Researcher: This site on YoaW, from Bacillus, mixes greasy methionines and leucines with histidines, arginines and exposed backbone. How does a minibinder cover the nonpolar surface while satisfying the polar groups?

The target is: MKRFLLVMVLFCGFFSFGSSAEAYSFPHKLNLTFTGTHVEDIPYSDSNVSHWHIGYKFTIFNAENCKTTIKIQMMHLSGRFMSLSIKDFEGNWPDRTAQDVITLMPRTYRLYFENTEGECKDIRIKGTYGAIPQTYDNFSVFNQR

The starting binder is: MENKLSEKELKAAIELVEELANGNVEDKKIFYEFMSEIFEENIGIQFDEEANDLTEEELNDTFEFFKSQLEYYLKELQ

Modelled complex:
């Protein structure tokens, strides 16, 4: 049992090796201040692939007493949007730690932001977001930088 | 996003999507509700729409999405 746990720890440590020198981020920068709700379109990526990695890495400030809900939404052919990933971020989130990623077929997507609990004015969100073709080798190594 | 479905489950789900794409609208709505739960529990994709709020064309579009996603996860396991 102790030897198994030691092997598991060493095994996890070895598999934690990633592209450590080069943090991968999403291709578009966001510097947003909002109250209530906000929509941010996600620019199309290379459509010669079957799927995109779609997501964001955000720092959230000026939100100490509220909850920010961030949704990744896909447009139907009808033009209506559906939510495919919904995340709640209570309070402030430093150093781009408010993040999500989902792998989806190429379509029209957007980010939807909402202050869903508490009342904050001028919630600040900074970081990166977007769509990356699933063929990018360095995507699977997320780095907090 | 990590897929929790096995290769066998993925193949079965793909076959069901293909069979029900030609079904009547009532069967498509039932299947939509079933697949929505599967995607949420095993893949982490949440759908806001209820089946009765979707037109048949929107249901068919969503089935194309289901199939595309399931095929992607299947390819990653193989």

Modeller: The structures and binding effects here all come from computation, not measurement. A binder loop runs along the target strand carrying Met82 to Leu84. The binder's third helix sets Phe65 against target Met74, Leu84, Leu104 and Met105.

Researcher: What happens with arginine in place of Tyr72, on that helix?

Modeller: It scores far below the start. Tyrosine rests against target His51 and Thr103, whereas the arginine variant has no reliable placement. The flat ring probably supplies packing that a flexible, charged chain cannot.

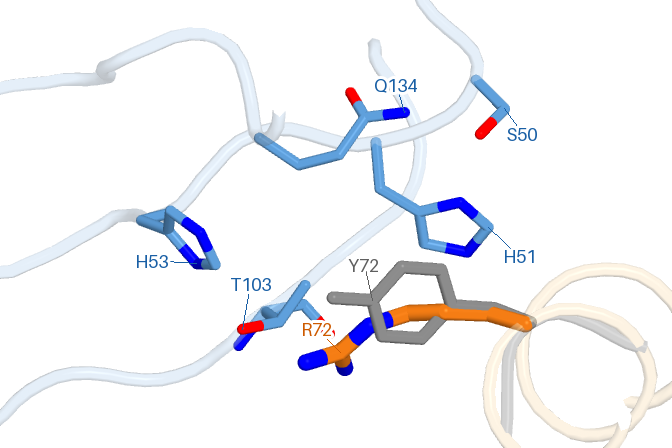
Arginine (orange) in place of Tyr72 (gray), overlaid on the earlier pose, with target His51, Thr103 and Gln134 in blue. The close-ups each come from a single predicted structure, whose polar contacts are dashed; the text counts only contacts that most of the models share.

Researcher: And threonine in place of Gln46, in the loop?

Modeller: It scores about level, so the start remains the current lead. Both residues touch target Ile86 and hydrogen-bond to Leu84 backbone to backbone, which needs no particular side chain.

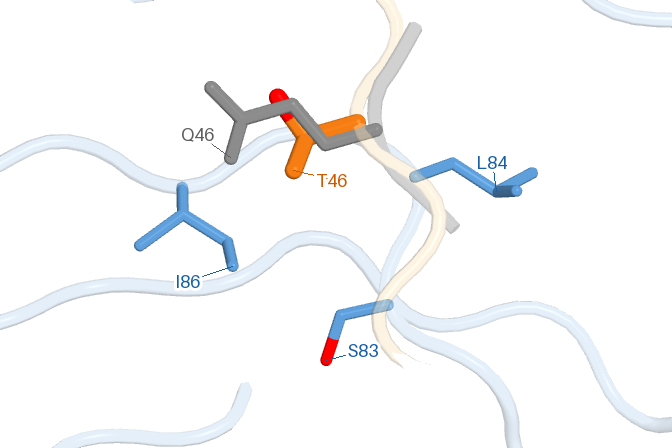
Threonine in place of Gln46, beside target Ser83, Leu84 and Ile86.

Researcher: What about tyrosine in place of Asp61 with glutamate in place of Gln69, both on the third helix?

Modeller: The modelled interaction gets stronger, making this the current lead. Tyr61 trades aspartate's salt bridge to target Arg107 and hydrogen bond to Leu77 for broader packing across His76, Leu77 and Arg107, plus hydrogen bonds to Arg107. Glu69 still bonds to target His51 and the Met105 backbone, but no longer to Thr103. Neither swap can take the credit alone.

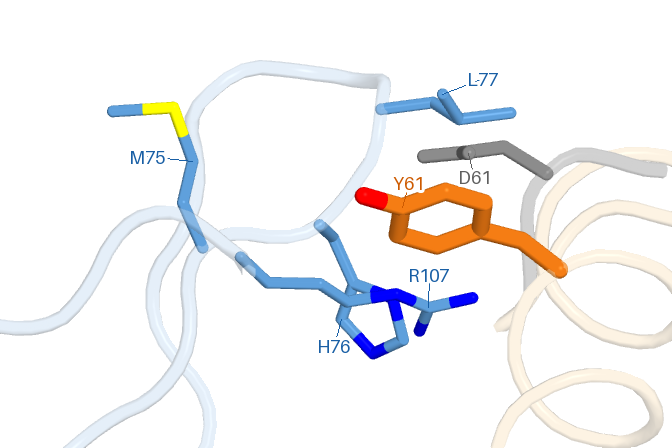
Tyrosine in place of Asp61, beside target His76, Leu77 and Arg107.

Researcher: Leucine in place of Phe47, with glutamine in place of Tyr72?

Modeller: That scores far below the current lead, with no dependable bound arrangement. Loop residue Phe47 otherwise covers target Met82 and Leu84, while Tyr72 meets target His51, Thr103 and Gln134. Losing either ring could be responsible.

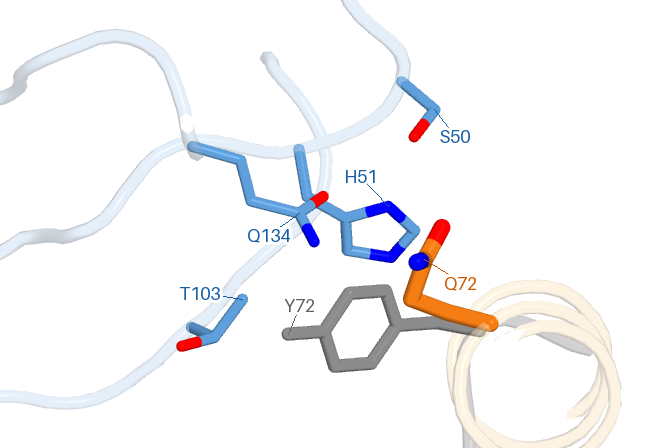
Glutamine in place of Tyr72, overlaid on the earlier pose near target His51, Thr103 and Gln134.

Researcher: How does alanine in place of Gly44 fare?

Modeller: The modelled interaction is essentially unchanged, and glycine stays. This loop position only grazes target Leu84, and alanine finds no lasting contact. Binder Tyr61 also drops a hydrogen bond to target Arg107, at no evident cost.

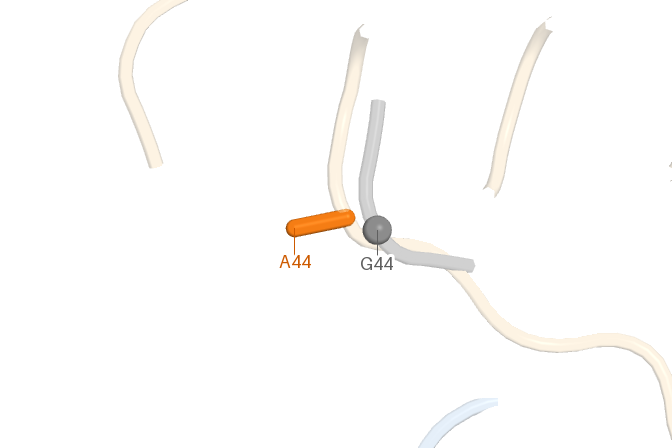
Alanine in place of Gly44, with no target residue close enough to draw.

Researcher: Suppose the current lead now takes threonine in place of Gln46?

Modeller: This time it scores above the current lead and is kept. The backbone bond to target Leu84 is unchanged, so contacts don't explain the gain. Evidently a swap's effect can depend on the surrounding sequence.

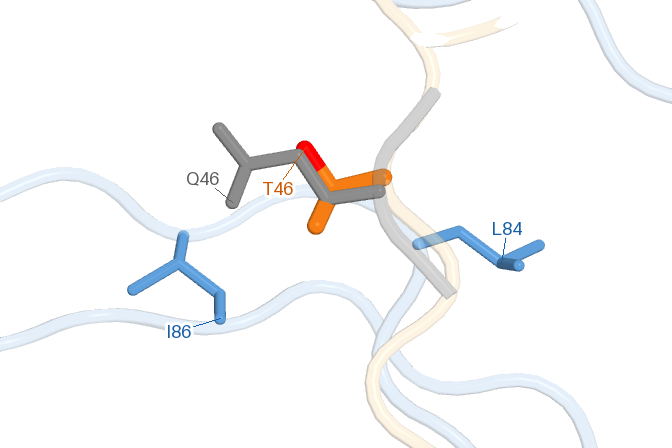
Threonine in place of Gln46, beside target Leu84 and Ile86.

Researcher: And histidine in place of Glu69?

Modeller: It is expected to be a far weaker binder, and its position on the target becomes uncertain. A ring probably cannot reproduce glutamate's reach to both target His51 and the Met105 backbone.

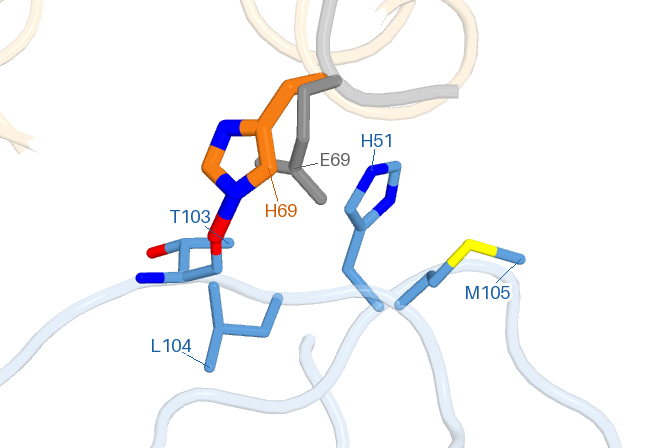
Histidine in place of Glu69, near target His51, Leu104 and Met105.

Researcher: What does leucine in place of Glu49 do in the loop?

Modeller: The modelled interaction strengthens, and the swap carries forward. Both residues lie against target Met82, but leucine plausibly suits that greasy side chain better than a carboxylate does. Binder Thr62 also gains a hydrogen bond to target His76.

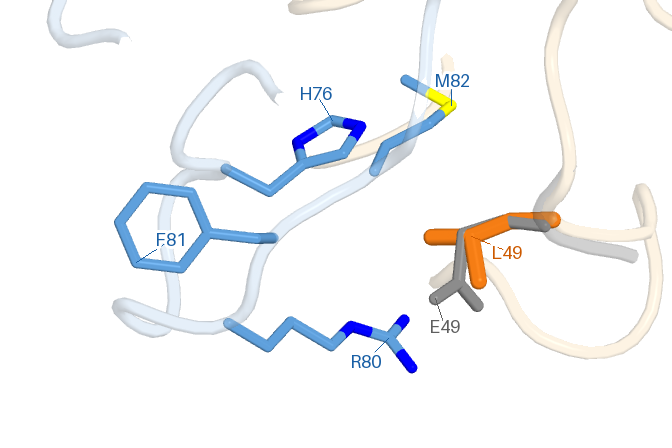
Leucine in place of Glu49, near target Arg80, Phe81 and Met82.

Researcher: Tyrosine in place of Leu20, together with valine in place of Ile38?

Modeller: The pair scores above the current lead and replaces it. These positions, on the first and second helices, make no persistent target contact before or after, leaving the gain unexplained.

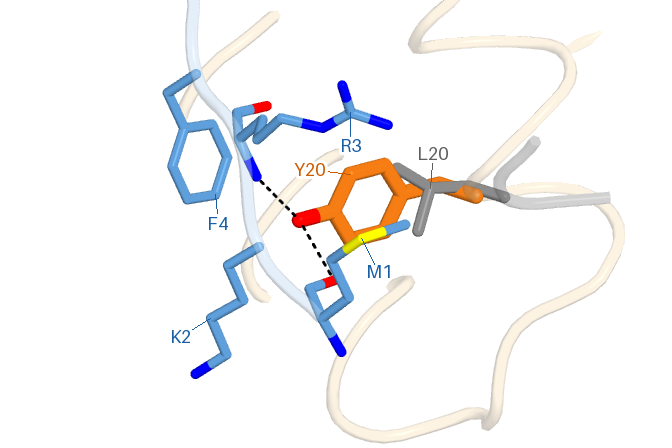
Tyrosine in place of Leu20, with the old binder overlaid on the new pose, near target Met1 to Phe4.

Researcher: What about tyrosine in place of Phe65 and histidine in place of Tyr72?

Modeller: The modelled interaction gets much weaker, with no trustworthy placement. A hydroxyl may be unwelcome in the nonpolar patch around target Met74 and Leu104, or histidine may cover target His51 and Thr103 poorly. This variant cannot separate the two.

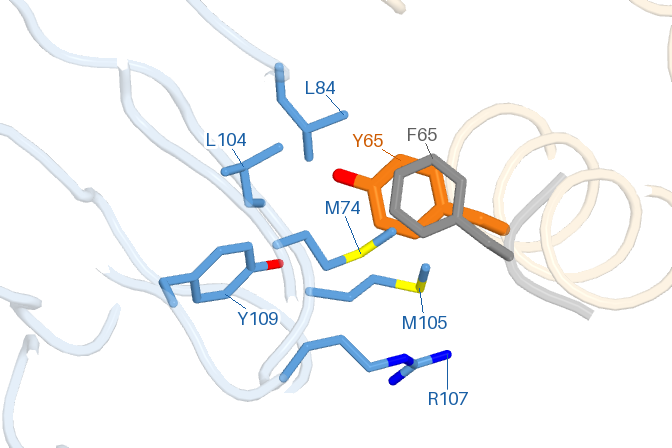
Tyrosine in place of Phe65, among target Met74, Leu84, Leu104 and Met105.

Researcher: And aspartate in place of Glu69?

Modeller: It scores below the current lead. Aspartate retains the charge and the bond to target His51, but loses the Leu104 packing and the Met105 backbone bond. It seems one carbon too short.

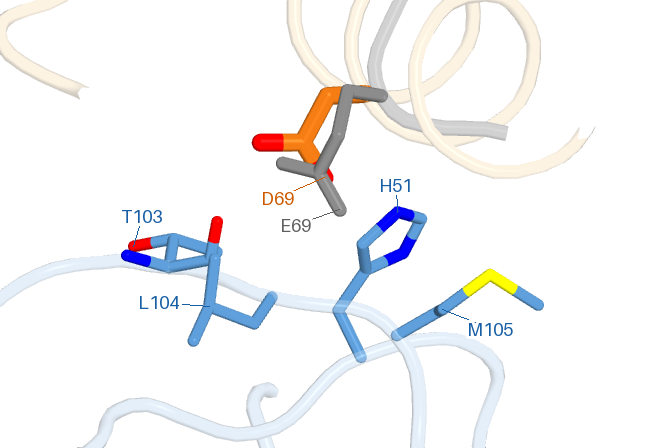
Aspartate in place of Glu69, near target His51, Leu104 and Met105.

Researcher: How about aspartate in place of Tyr61 and glutamine in place of Glu69, as at the start?

Modeller: That is expected to be a weaker binder. Asp61 recovers its salt bridge to target Arg107, and Gln69 its bond to the target's Thr103 backbone. However, the ring's broad packing goes, as do binder Glu64's salt bridge to Arg107 and binder Thr62's bond to target His76. This again supports Tyr61 and Glu69 as a pair.

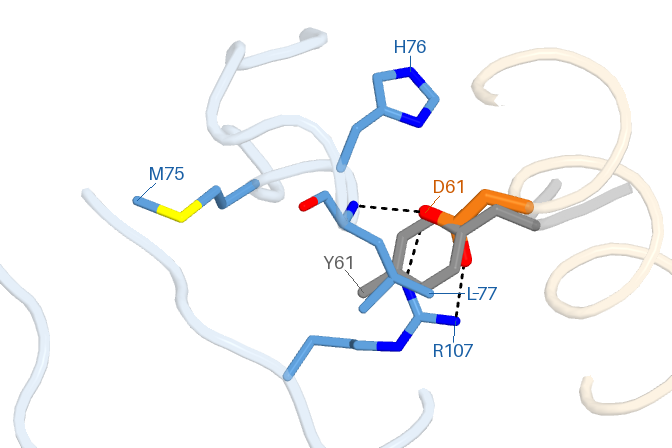
Aspartate in place of Tyr61, beside target His76, Leu77 and Arg107.

Researcher: Tyrosine in place of Glu41, with aspartate in place of Phe65?

Modeller: This variant scores far below the current lead and has no convincing docked position. Glu41, on the second helix, lacks stable target contact, so the likelier cause is replacing Phe65's ring with a charge among the target's methionines and leucines.

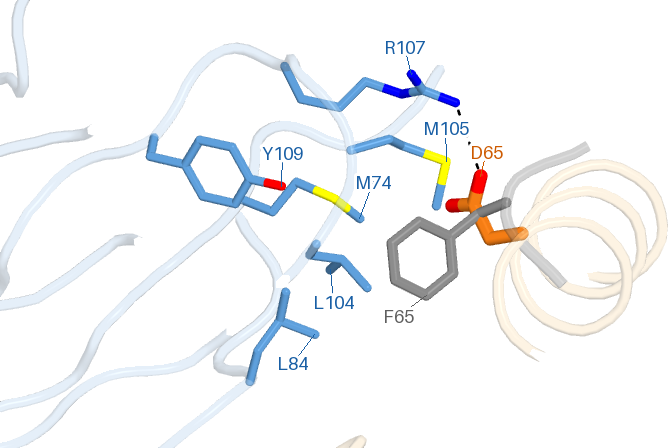
Aspartate in place of Phe65, among target Met74, Leu84, Leu104 and Met105.

Researcher: What follows from tyrosine in place of Leu49?

Modeller: The modelled interaction gets weaker. Tyrosine still touches target Met82, adds Arg80 and Phe81, and hydrogen-bonds to the Phe81 backbone. Those contacts don't account for the loss; touching more of the target is not necessarily better.

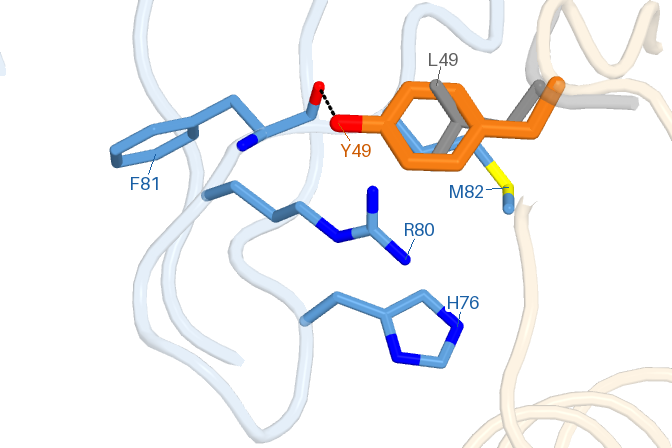
Tyrosine in place of Leu49, beside target Arg80, Phe81 and Met82.

Researcher: And asparagine in place of Glu69?

Modeller: A weaker binder is expected. Asparagine bonds to the target's Thr103 backbone but gives up His51, Leu104 and Met105. As with aspartate, a shorter side chain apparently cannot span these partners.

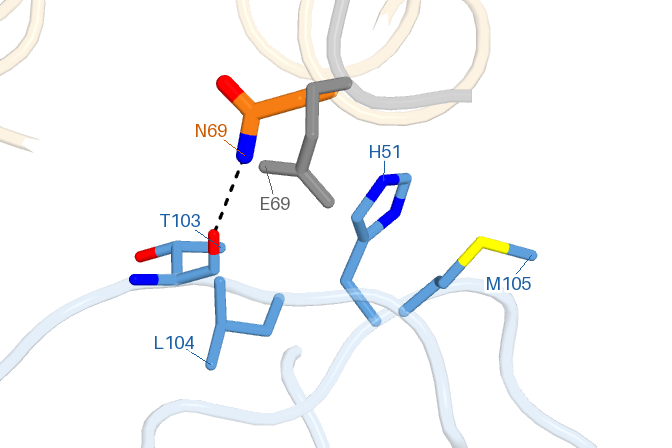
Asparagine in place of Glu69, near target His51, Thr103 and Met105.

Researcher: Leucine in place of Asp53, plus valine in place of Phe65?

Modeller: Together they score far below the current lead. Loop residue 53 keeps its backbone bond to target Arg80, but Val65 reaches only Met105 of the target's nonpolar patch. The binder shifts, and its Tyr61 and Glu69 lose contacts too. The smaller valine is the likelier cause, though it isn't isolated.

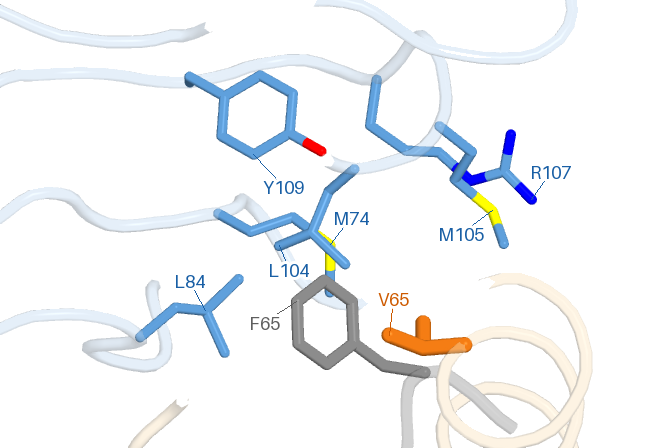
Valine in place of Phe65, near target Met74, Leu84, Leu104 and Met105.

Researcher: What about lysine in place of Phe34?

Modeller: It scores about the same and is not kept. Neither side chain on this part of the second helix consistently meets the target.

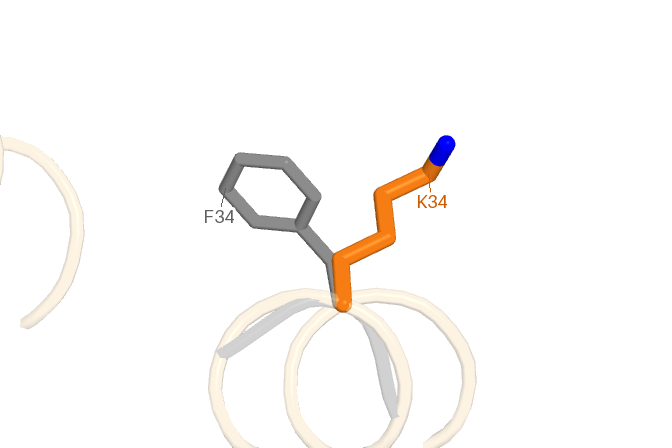
Lysine in place of Phe34, with the old binder overlaid on the new pose and no target residue close enough to draw.

Researcher: Which design comes out best overall?

Modeller: The one carrying Tyr20, Val38, Thr46, Leu49, Tyr61 and Glu69. It scores far above the start, with a confidently predicted interface.

Its sequence is: MENKLSEKELKAAIELVEEYANGNVEDKKIFYEFMSEVFEENIGITFDLEANDLTEEELNYTFEFFKSELEYYLKELQ

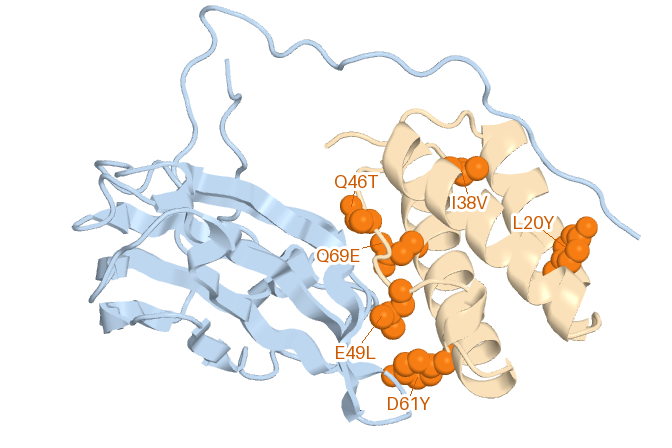
The final complex, with the target pale blue, the binder pale orange and side chains that differ from the start as orange spheres.

Researcher: So what does this target want from a binder?

Modeller: On the third helix, the predictions favor phenylalanine at 65 for the target's methionine and leucine patch, and tyrosine at 72 against target His51 and Thr103. They favor tyrosine at 61, across target His76, Leu77 and Arg107, paired with glutamate at 69, long enough to link target His51 and Met105.

In the loop, they favor backbone pairing with target Ser83 and Leu84, threonine at 46 in this context, and nonpolar cover for target Met82 from binder Phe47 and Leu49. They disfavor arginine at 72, tyrosine at 49, and histidine or shorter side chains at 69. Replacing Phe47 or Phe65 also looks risky, although that evidence comes only from paired swaps.